Engineer: A lone glutamate sits among leucines and serines at this site on Glutaredoxin-C13 from Arabidopsis thaliana, and the binder is a nanobody.

The target sequence is MDKVMRMSSEKGVVIFTKSSCCLCYAVQILFRDLRVQPTIHEIDNDPDCREIEKALLRLGCSTAVPAVFVGGKLVGSTNEVMSLHLSGSLVPLIKPYQSILY

The starting nanobody is DVQLQESGGGLVQAGGSLRLSCAASGSVLDLFSIGWWRQAPGKEREFVARILLGYLPRLADSVKGRFTISIDSAENTLALQMNRLKPEDTAVYYCFAQDDGNYWGQGTQVTVSS

Co-folded model of the target and the binder:
């Protein structure tokens, strides 16, 4: 639990992923299209992978990955991110962390 | 700071219903998230349900179809309607909010007898 809290508290958008997860890539592409470079924690290579998965599920993610945090606050998995985006709520949340790429 | 106060816990027989309420010191609709967590004896605290940004609900798989989460904006309260209760639902239920920080209520005991 403490490790996940530290990893997720990094500023901006933080995404927990696995290398085999197609939806993880879709979520990453979405944030990059919205001009945010997320911090990626790929948990397959972490010796604590199972403990991280358990912690993410206990925090309320519907799946352990993707798990998306914005400003240290849990948004959720793919469904929550996409619901917020389609409703127009995602862009205002990430606006402080957007890069200007000219 | 957000202050949270739970109410509505108690003793109920299996198959019964309870409605929990959580009053917040600020507007519930202005919170990033507000929801319910529970802790059974000898277990870790676990997610039950939450509402993001005042409108987007999420329920844990173990309670889907039995529990409903809602906001009463007129009363400025979060509610958890718990139906078809089972003994494994026995726990202390905590209101939890995220905004500029993490805020917990004191908890309310729910006991489901068989």
């Amino acid at each position: 639990m403490d490790k996940v809290m530290r990893m997720s508290s990094e500023k901006g958008v933080v995404i927990f992923t696995k290398s085999s997860c197609c939806l993880c890539y879709a979520v990453q592409i979405l944030f990059r299209d919205l001009r945010v470079q997320p911090t990626i924690h790929e948990i397959d290579n972490d010796p604590d992978c199972r403990e991280i998965e358990k912690a993410l599920l206990r925090l309320g993610c519907s799946t352990a990955v993707p798990a998306v945090f914005v400003g240290g606050k849990l948004v959720g998995s793919t469904n929550e991110v996409m619901s917020l985006h389609l409703s127009g709520s995602l862009v205002p949340l990430i606006k402080p962390y957007q890069s200007i790429l000219y | 700071d957000v202050q949270l106060q739970e109410s509505g816990g108690g003793l109920v027989q299996a198959g019964g219903s309870l409605r929990l309420s959580c009053a917040a010191s600020g507007s519930v609709l202005d919170l990033f998230s507000i929801g319910w967590w529970r802790q059974a004896p000898g277990k870790e605290r676990e997610f039950v349900a939450r509402i993001l940004l005042g409108y987007l609900p999420r329920l844990a798989d173990s309670v889907k179809g039995r529990f409903t989460i809602s906001i009463d904006s007129a009363e400025n309260t979060l509610a958890l309607q718990m139906n078809r209760l089972k003994p494994e639902d026995t726990a202390v239920y905590y209101c939890f909010a995220q905004d500029d920080g993490n805020y917990w209520g004191q908890g309310t005991q729910v006991t489901v007898s068989s």

How should I read the results?

Analyst: Every structure and binding effect here is computed, not measured. Numbering runs sequentially along each chain, without an antibody scheme. The glutamate is target E80, on a helix with S83 and L84, and the site includes a strand carrying K73, L74 and V75. Each step is compared with the parent sequence, the best design so far.

Engineer: The first step is L53W, in the binder's CDR2. The leucine only grazes target L84 and S89. What does tryptophan do?

Analyst: It ranks far worse, and the complex cannot be modelled with confidence. Light contact need not mean spare room, and the large indole may not fit here.

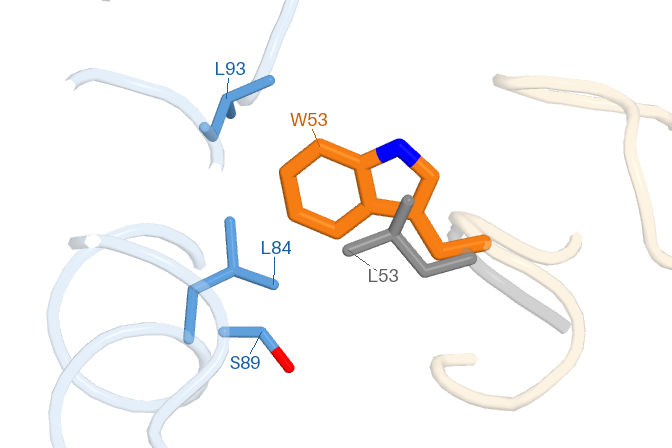
Binder L53W near target L84, S89 and L93, with the old side chain gray, the new one orange and target residues blue. In every panel, a dashed line is a polar contact in that particular model; only those that persist from model to model count as bonds in the text.

Engineer: What about R58T in CDR2? The binder's arginine forms a salt bridge with target E80, hydrogen bonds to the G60 backbone and rests against S62.

Analyst: Computed binding goes up, so R58T enters the parent sequence. Threonine packs against E80 and hydrogen bonds to it, and binder L56 now reaches E80 too. The framework also adjusts around the target's own R58: binder W37 trades packing for a hydrogen bond to its backbone, and F47 packs against it. A compact side chain may let the surfaces settle together well enough to outweigh the lost salt bridge.

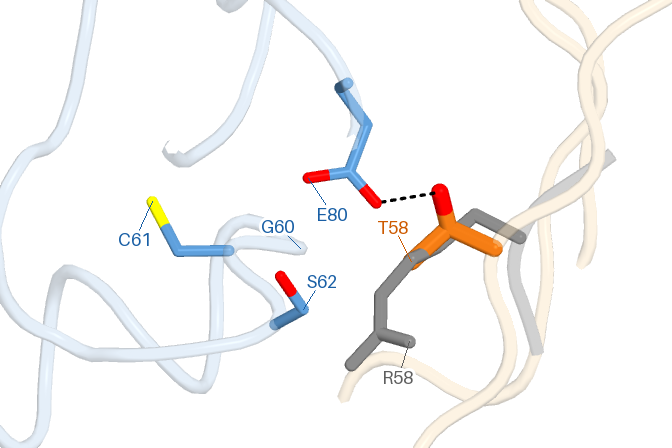
Binder R58T with target G60, C61, S62 and E80.

Engineer: Next is F32W/L56V/Q98R. In CDR1, F32 lies against target K73, L74 and L93. In CDR2, L56 touches E80, S83 and L84, and in CDR3, Q98 touches K73.

Analyst: The predicted effect is positive, and all three are carried forward. W32 keeps the phenylalanine's partners, adds V75 and hydrogen bonds to the L74 backbone. V56 lets go of L84, and R98 still leans on K73. Binder R50 gains a backbone hydrogen bond at target G60 and loses one at L74, while F47 loses its backbone bond to target R58. Tryptophan's wider ring and donor NH plausibly help, but this step cannot divide the credit.

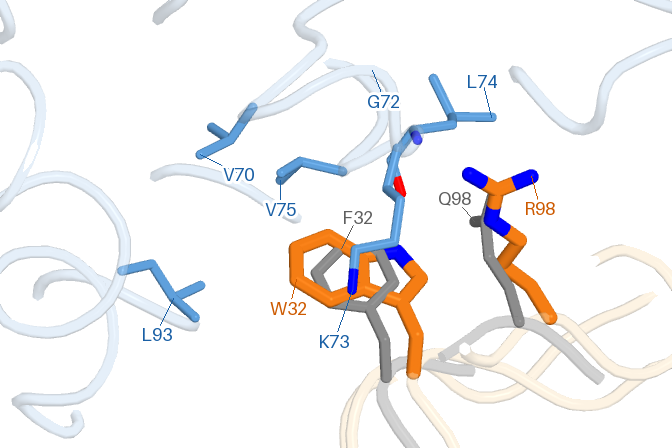
Binder F32W and Q98R with target V70, G72, K73, L74, V75 and L93.

Engineer: Binder L52, in CDR2, nestles against target V75 and L84. How does L52M fare?

Analyst: Predicted affinity is much lower, with no reliable binding arrangement. Methionine is also hydrophobic, but longer and unbranched, so this patch may depend on shape as well as greasiness.

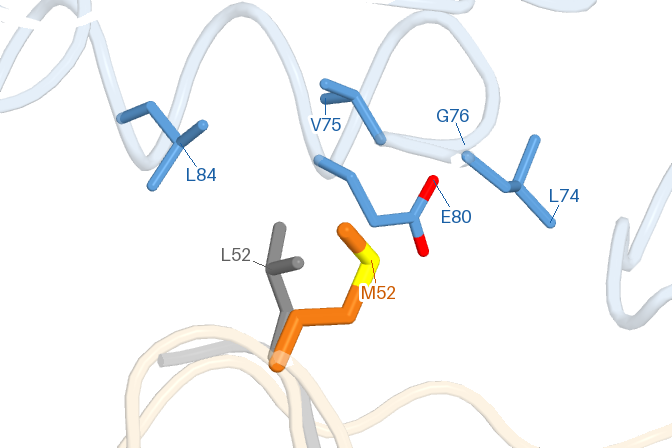
Binder L52M, laid onto the earlier design's pose, with target L74, V75, G76, E80 and L84.

Engineer: And G54A? That CDR2 glycine has no lasting contact with the target.

Analyst: The substitution is predicted to be strongly deleterious, and the nanobody's placement becomes uncertain. Contacts don't explain this. Glycine allows backbone angles that alanine disfavors, and the loop may need them to position its neighbors.

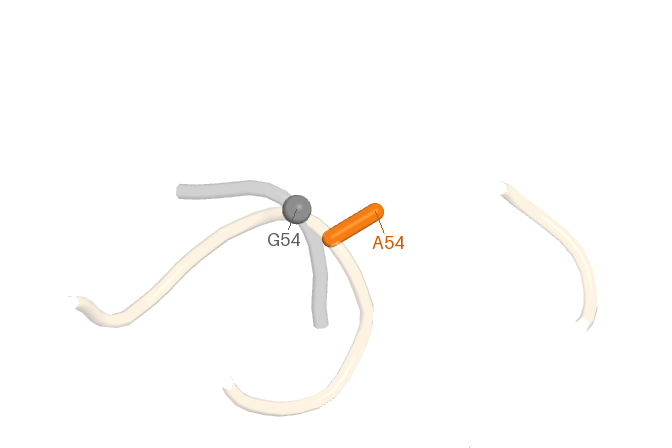
Binder G54A, with no target residue close enough to be drawn.

Engineer: Back at binder position 58, threonine packs against target S62 and E80 and hydrogen bonds to E80. What happens with T58I?

Analyst: It ranks better and becomes the parent sequence. Isoleucine packs against E80 without the hydrogen bond or the S62 contact. Meanwhile binder R50 gains packing with target G60 and L74, and binder L53 with L84. Isoleucine keeps threonine's branch at the beta carbon, so I infer that fit matters more here than a polar bond to the glutamate.

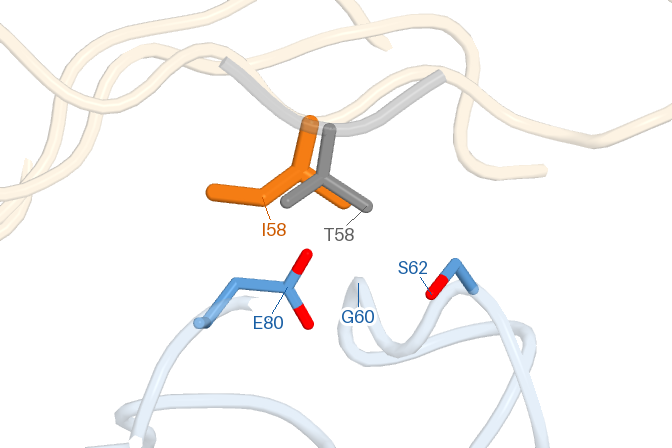
Binder T58I with target G60, S62 and E80.

Engineer: L52K replaces the binder leucine that meets target V75 and L84. What is the prediction?

Analyst: Computed binding drops sharply, and no trustworthy pose emerges. Lysine loses the branched shape and would bring a charge against nonpolar side chains, probably at a high cost in lost hydration.

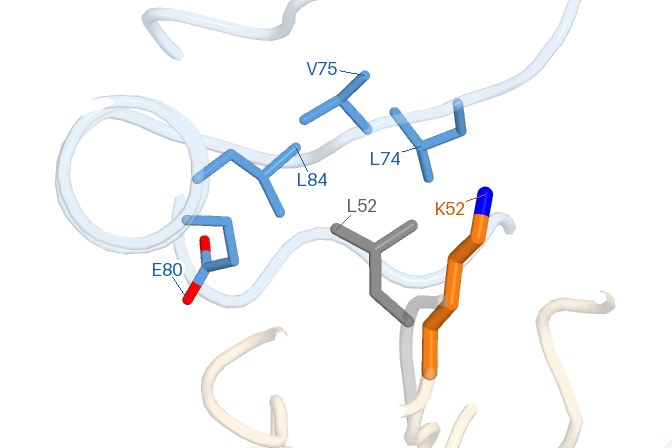
Binder L52K, laid onto the earlier design's pose, with target L74, V75, E80 and L84.

Engineer: Now R50W in CDR2. The arginine hydrogen bonds to the backbone of target G60 and V75, and lies against G60 and L74.

Analyst: The predicted effect is strongly negative, leaving the complex unresolved. Arginine is long and flexible, with several donors that can bridge separate stretches of backbone. A rigid indole probably cannot do that.

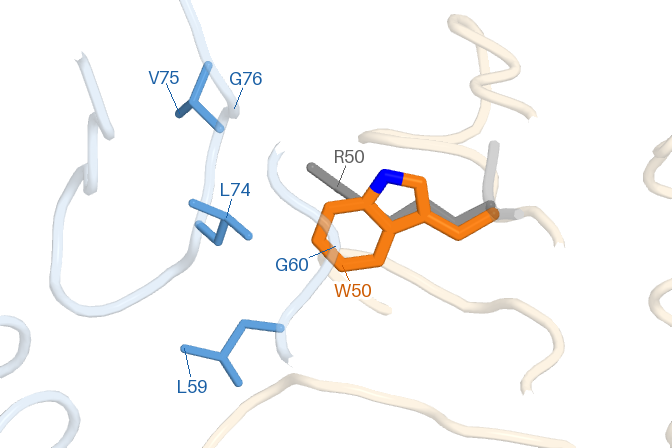
Binder R50W with target L59, G60, L74, V75 and G76.

Engineer: Binder V56 sits against target E80 and S83. Does V56I change anything?

Analyst: It is predicted to be neutral, so valine stays. Isoleucine touches S83 and L84 and leaves E80, while binder L53 and Y55 lose their packing with L84. The added carbon seems to redistribute contact without a net gain.

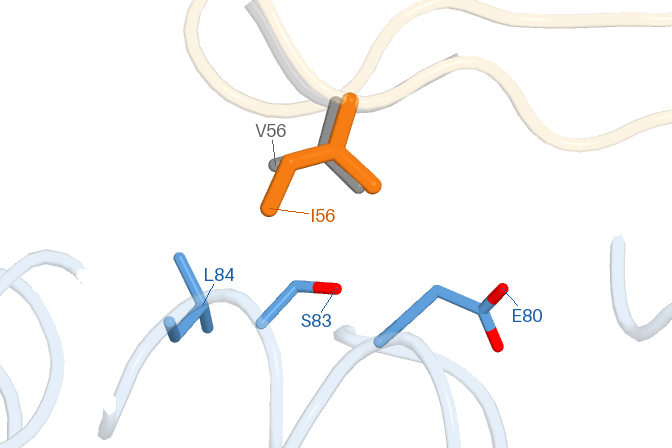
Binder V56I with target E80, S83 and L84.

Engineer: What about I58L, where the binder's isoleucine packs against target E80?

Analyst: That ranks far worse, without a dependable model of the complex. Leucine has the same atoms but branches farther from the backbone, so hydrophobicity alone appears insufficient. Threonine and isoleucine, the best performers here, are both beta-branched, which may suit the local strand or the space beside E80. Arginine does give a pose, perhaps helped by its flexibility and salt bridge.

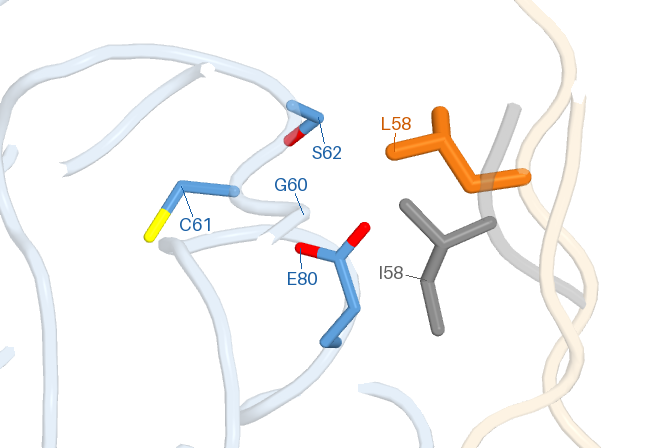
Binder I58L with target G60, C61, S62 and E80.

Engineer: W32F restores the starting residue in CDR1. The tryptophan covers target K73, L74, V75 and L93 and hydrogen bonds to the L74 backbone. How do they compare?

Analyst: Predicted affinity is far lower with phenylalanine. It still meets K73, L74 and L93, but the V75 contact and the hydrogen bond disappear. This isolates one part of the earlier triple substitution: in the present parent sequence, tryptophan matters greatly, probably through both its reach and its ring NH.

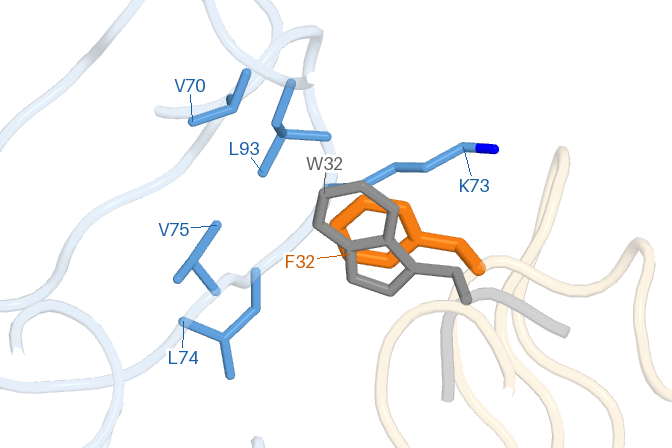
Binder W32F with target V70, K73, L74, V75 and L93.

Engineer: The binder's L59, in CDR2, just brushes target S62. What does L59I do?

Analyst: Computed binding is essentially unchanged, and leucine is kept. Isoleucine is just as marginal, although neighboring I58 picks up contact with S62. This position seems too peripheral for branching to matter.

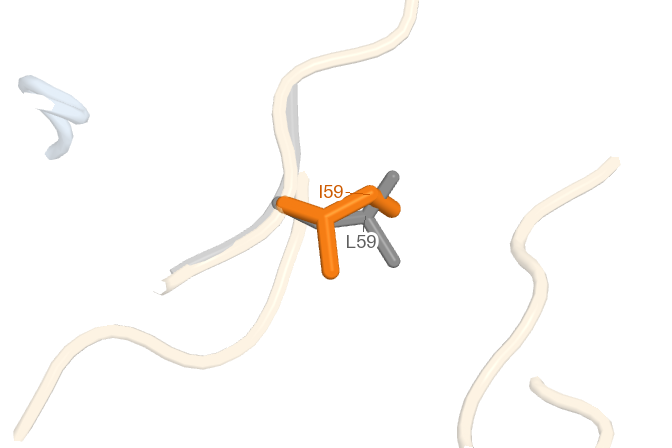
Binder L59I, with no target residue close enough to be drawn.

Engineer: And L52I, at the binder leucine that contacts target V75 and L84?

Analyst: It ranks far worse, with no convincing docked arrangement. Methionine, lysine and isoleucine all fall well short here, which suggests that the patch matches leucine's particular outline.

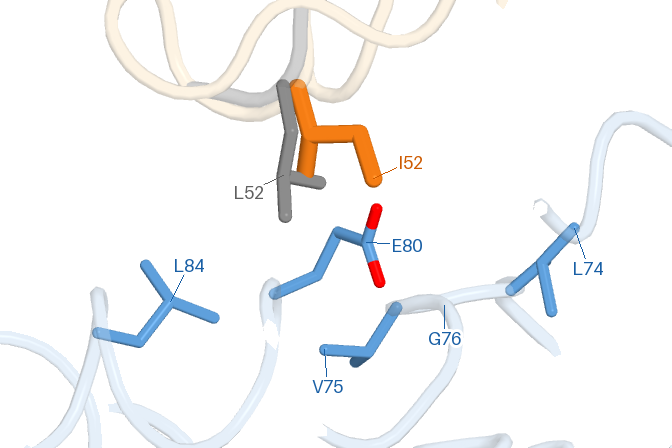
Binder L52I with target L74, V75, G76, E80 and L84.

Engineer: Take L53F/Y55T/L59Y, all in CDR2. Binder L53 touches target L84. Y55 rests on L84 and S87 and hydrogen bonds to S87 and S89, while L59 skims S62.

Analyst: Computed binding goes down, so none is kept. F53 reaches L93 as well as L84, Y59 stays marginal, and T55 has no consistent contact. In CDR3, D99 gains a backbone hydrogen bond and D100 a salt bridge, both with target K73. Losing the tyrosine's ring and hydrogen bonds is a plausible cause, though the substitutions aren't separated.

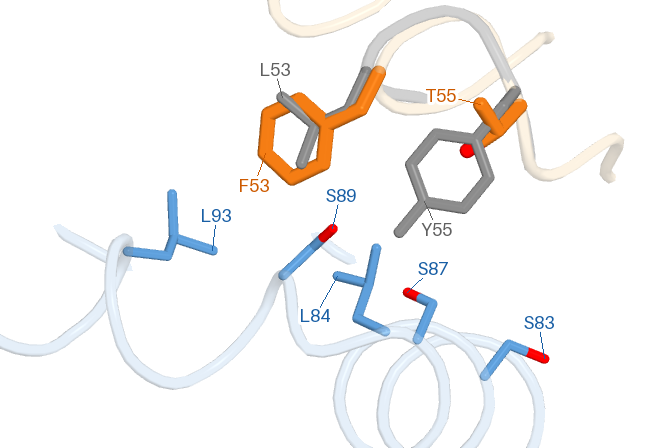
Binder Y55T and L53F with target S83, L84, S87, S89 and L93.

Engineer: How about R50Q/Y55E/D99E? Binder R50 bridges the backbone of target G60 and V75, Y55 engages L84, S87 and S89, and D99 in CDR3 hardly reaches K73.

Analyst: Together they are predicted to be highly deleterious, and no pose is credible. Glutamine may be too short for the bridge, and glutamate puts a charge where a ring meets L84. Both are reasonable suspects, but no single substitution can be blamed.

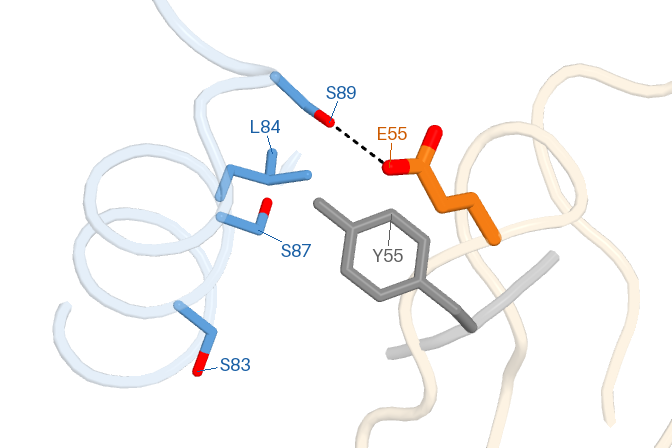
Binder Y55E with target S83, L84, S87 and S89.

Engineer: In CDR3, R98 lies against target K73. What comes of R98S?

Analyst: It ranks about the same, and the parent sequence keeps arginine. Serine makes no stable contact, so that packing appears to contribute little, perhaps because it brings two positive charges together.

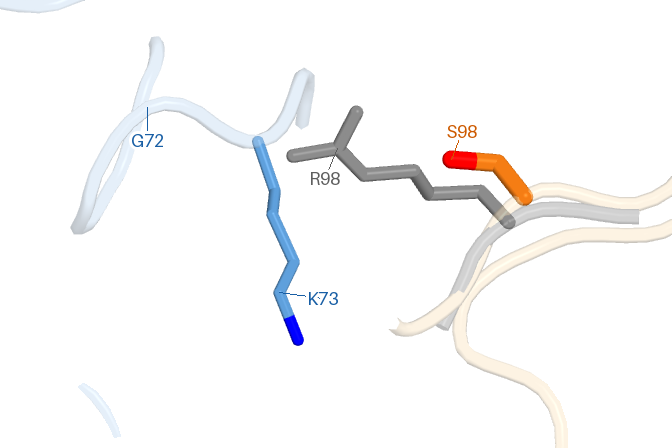
Binder R98S with target G72 and K73.

Engineer: Which design comes out best overall?

Analyst: The one carrying F32W/L56V/R58I/Q98R. It ranks far better than the start, and its interface is predicted with confidence.

Its sequence is DVQLQESGGGLVQAGGSLRLSCAASGSVLDLWSIGWWRQAPGKEREFVARILLGYVPILADSVKGRFTISIDSAENTLALQMNRLKPEDTAVYYCFARDDGNYWGQGTQVTVSS

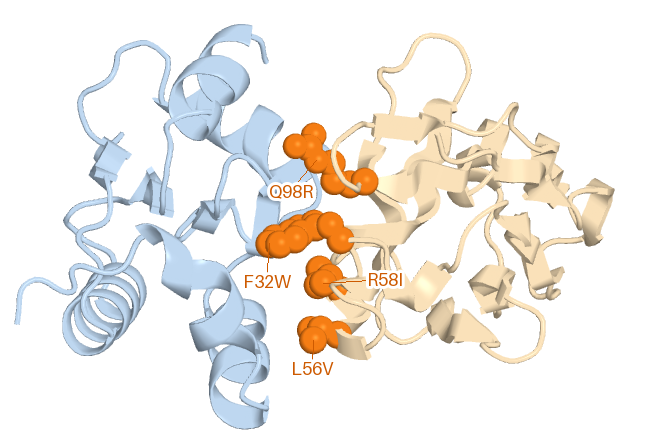
The whole final complex, with the target pale blue, the binder pale orange and side chains that differ from the start as orange spheres.

Engineer: So what does this target want from a binder?

Analyst: The predictions favor close fit and hydrogen bonds to the target's backbone. Along the strand, that means tryptophan at binder position 32, bonding to L74, and arginine at 50, linking V75 to G60. They favor leucine at 52 against V75 and L84, and beta-branched isoleucine at 58 against E80. Glycine at 54 probably preserves the loop's shape. Tyrosine at 55 looks worth keeping for S87 and S89, although it is only replaced in combinations. Framework W37, E44 and F47 hold the target's R58 and G60, but go untested.

Binder positions 56, 59 and 98 tolerate the single substitutions tried. The predictions argue against tryptophan at 50 or 53, phenylalanine at 32, alanine at 54 and charge at 52. They also warn against treating similar hydrophobic residues as interchangeable: position 52 prefers leucine to isoleucine or methionine, while 58 prefers isoleucine to leucine.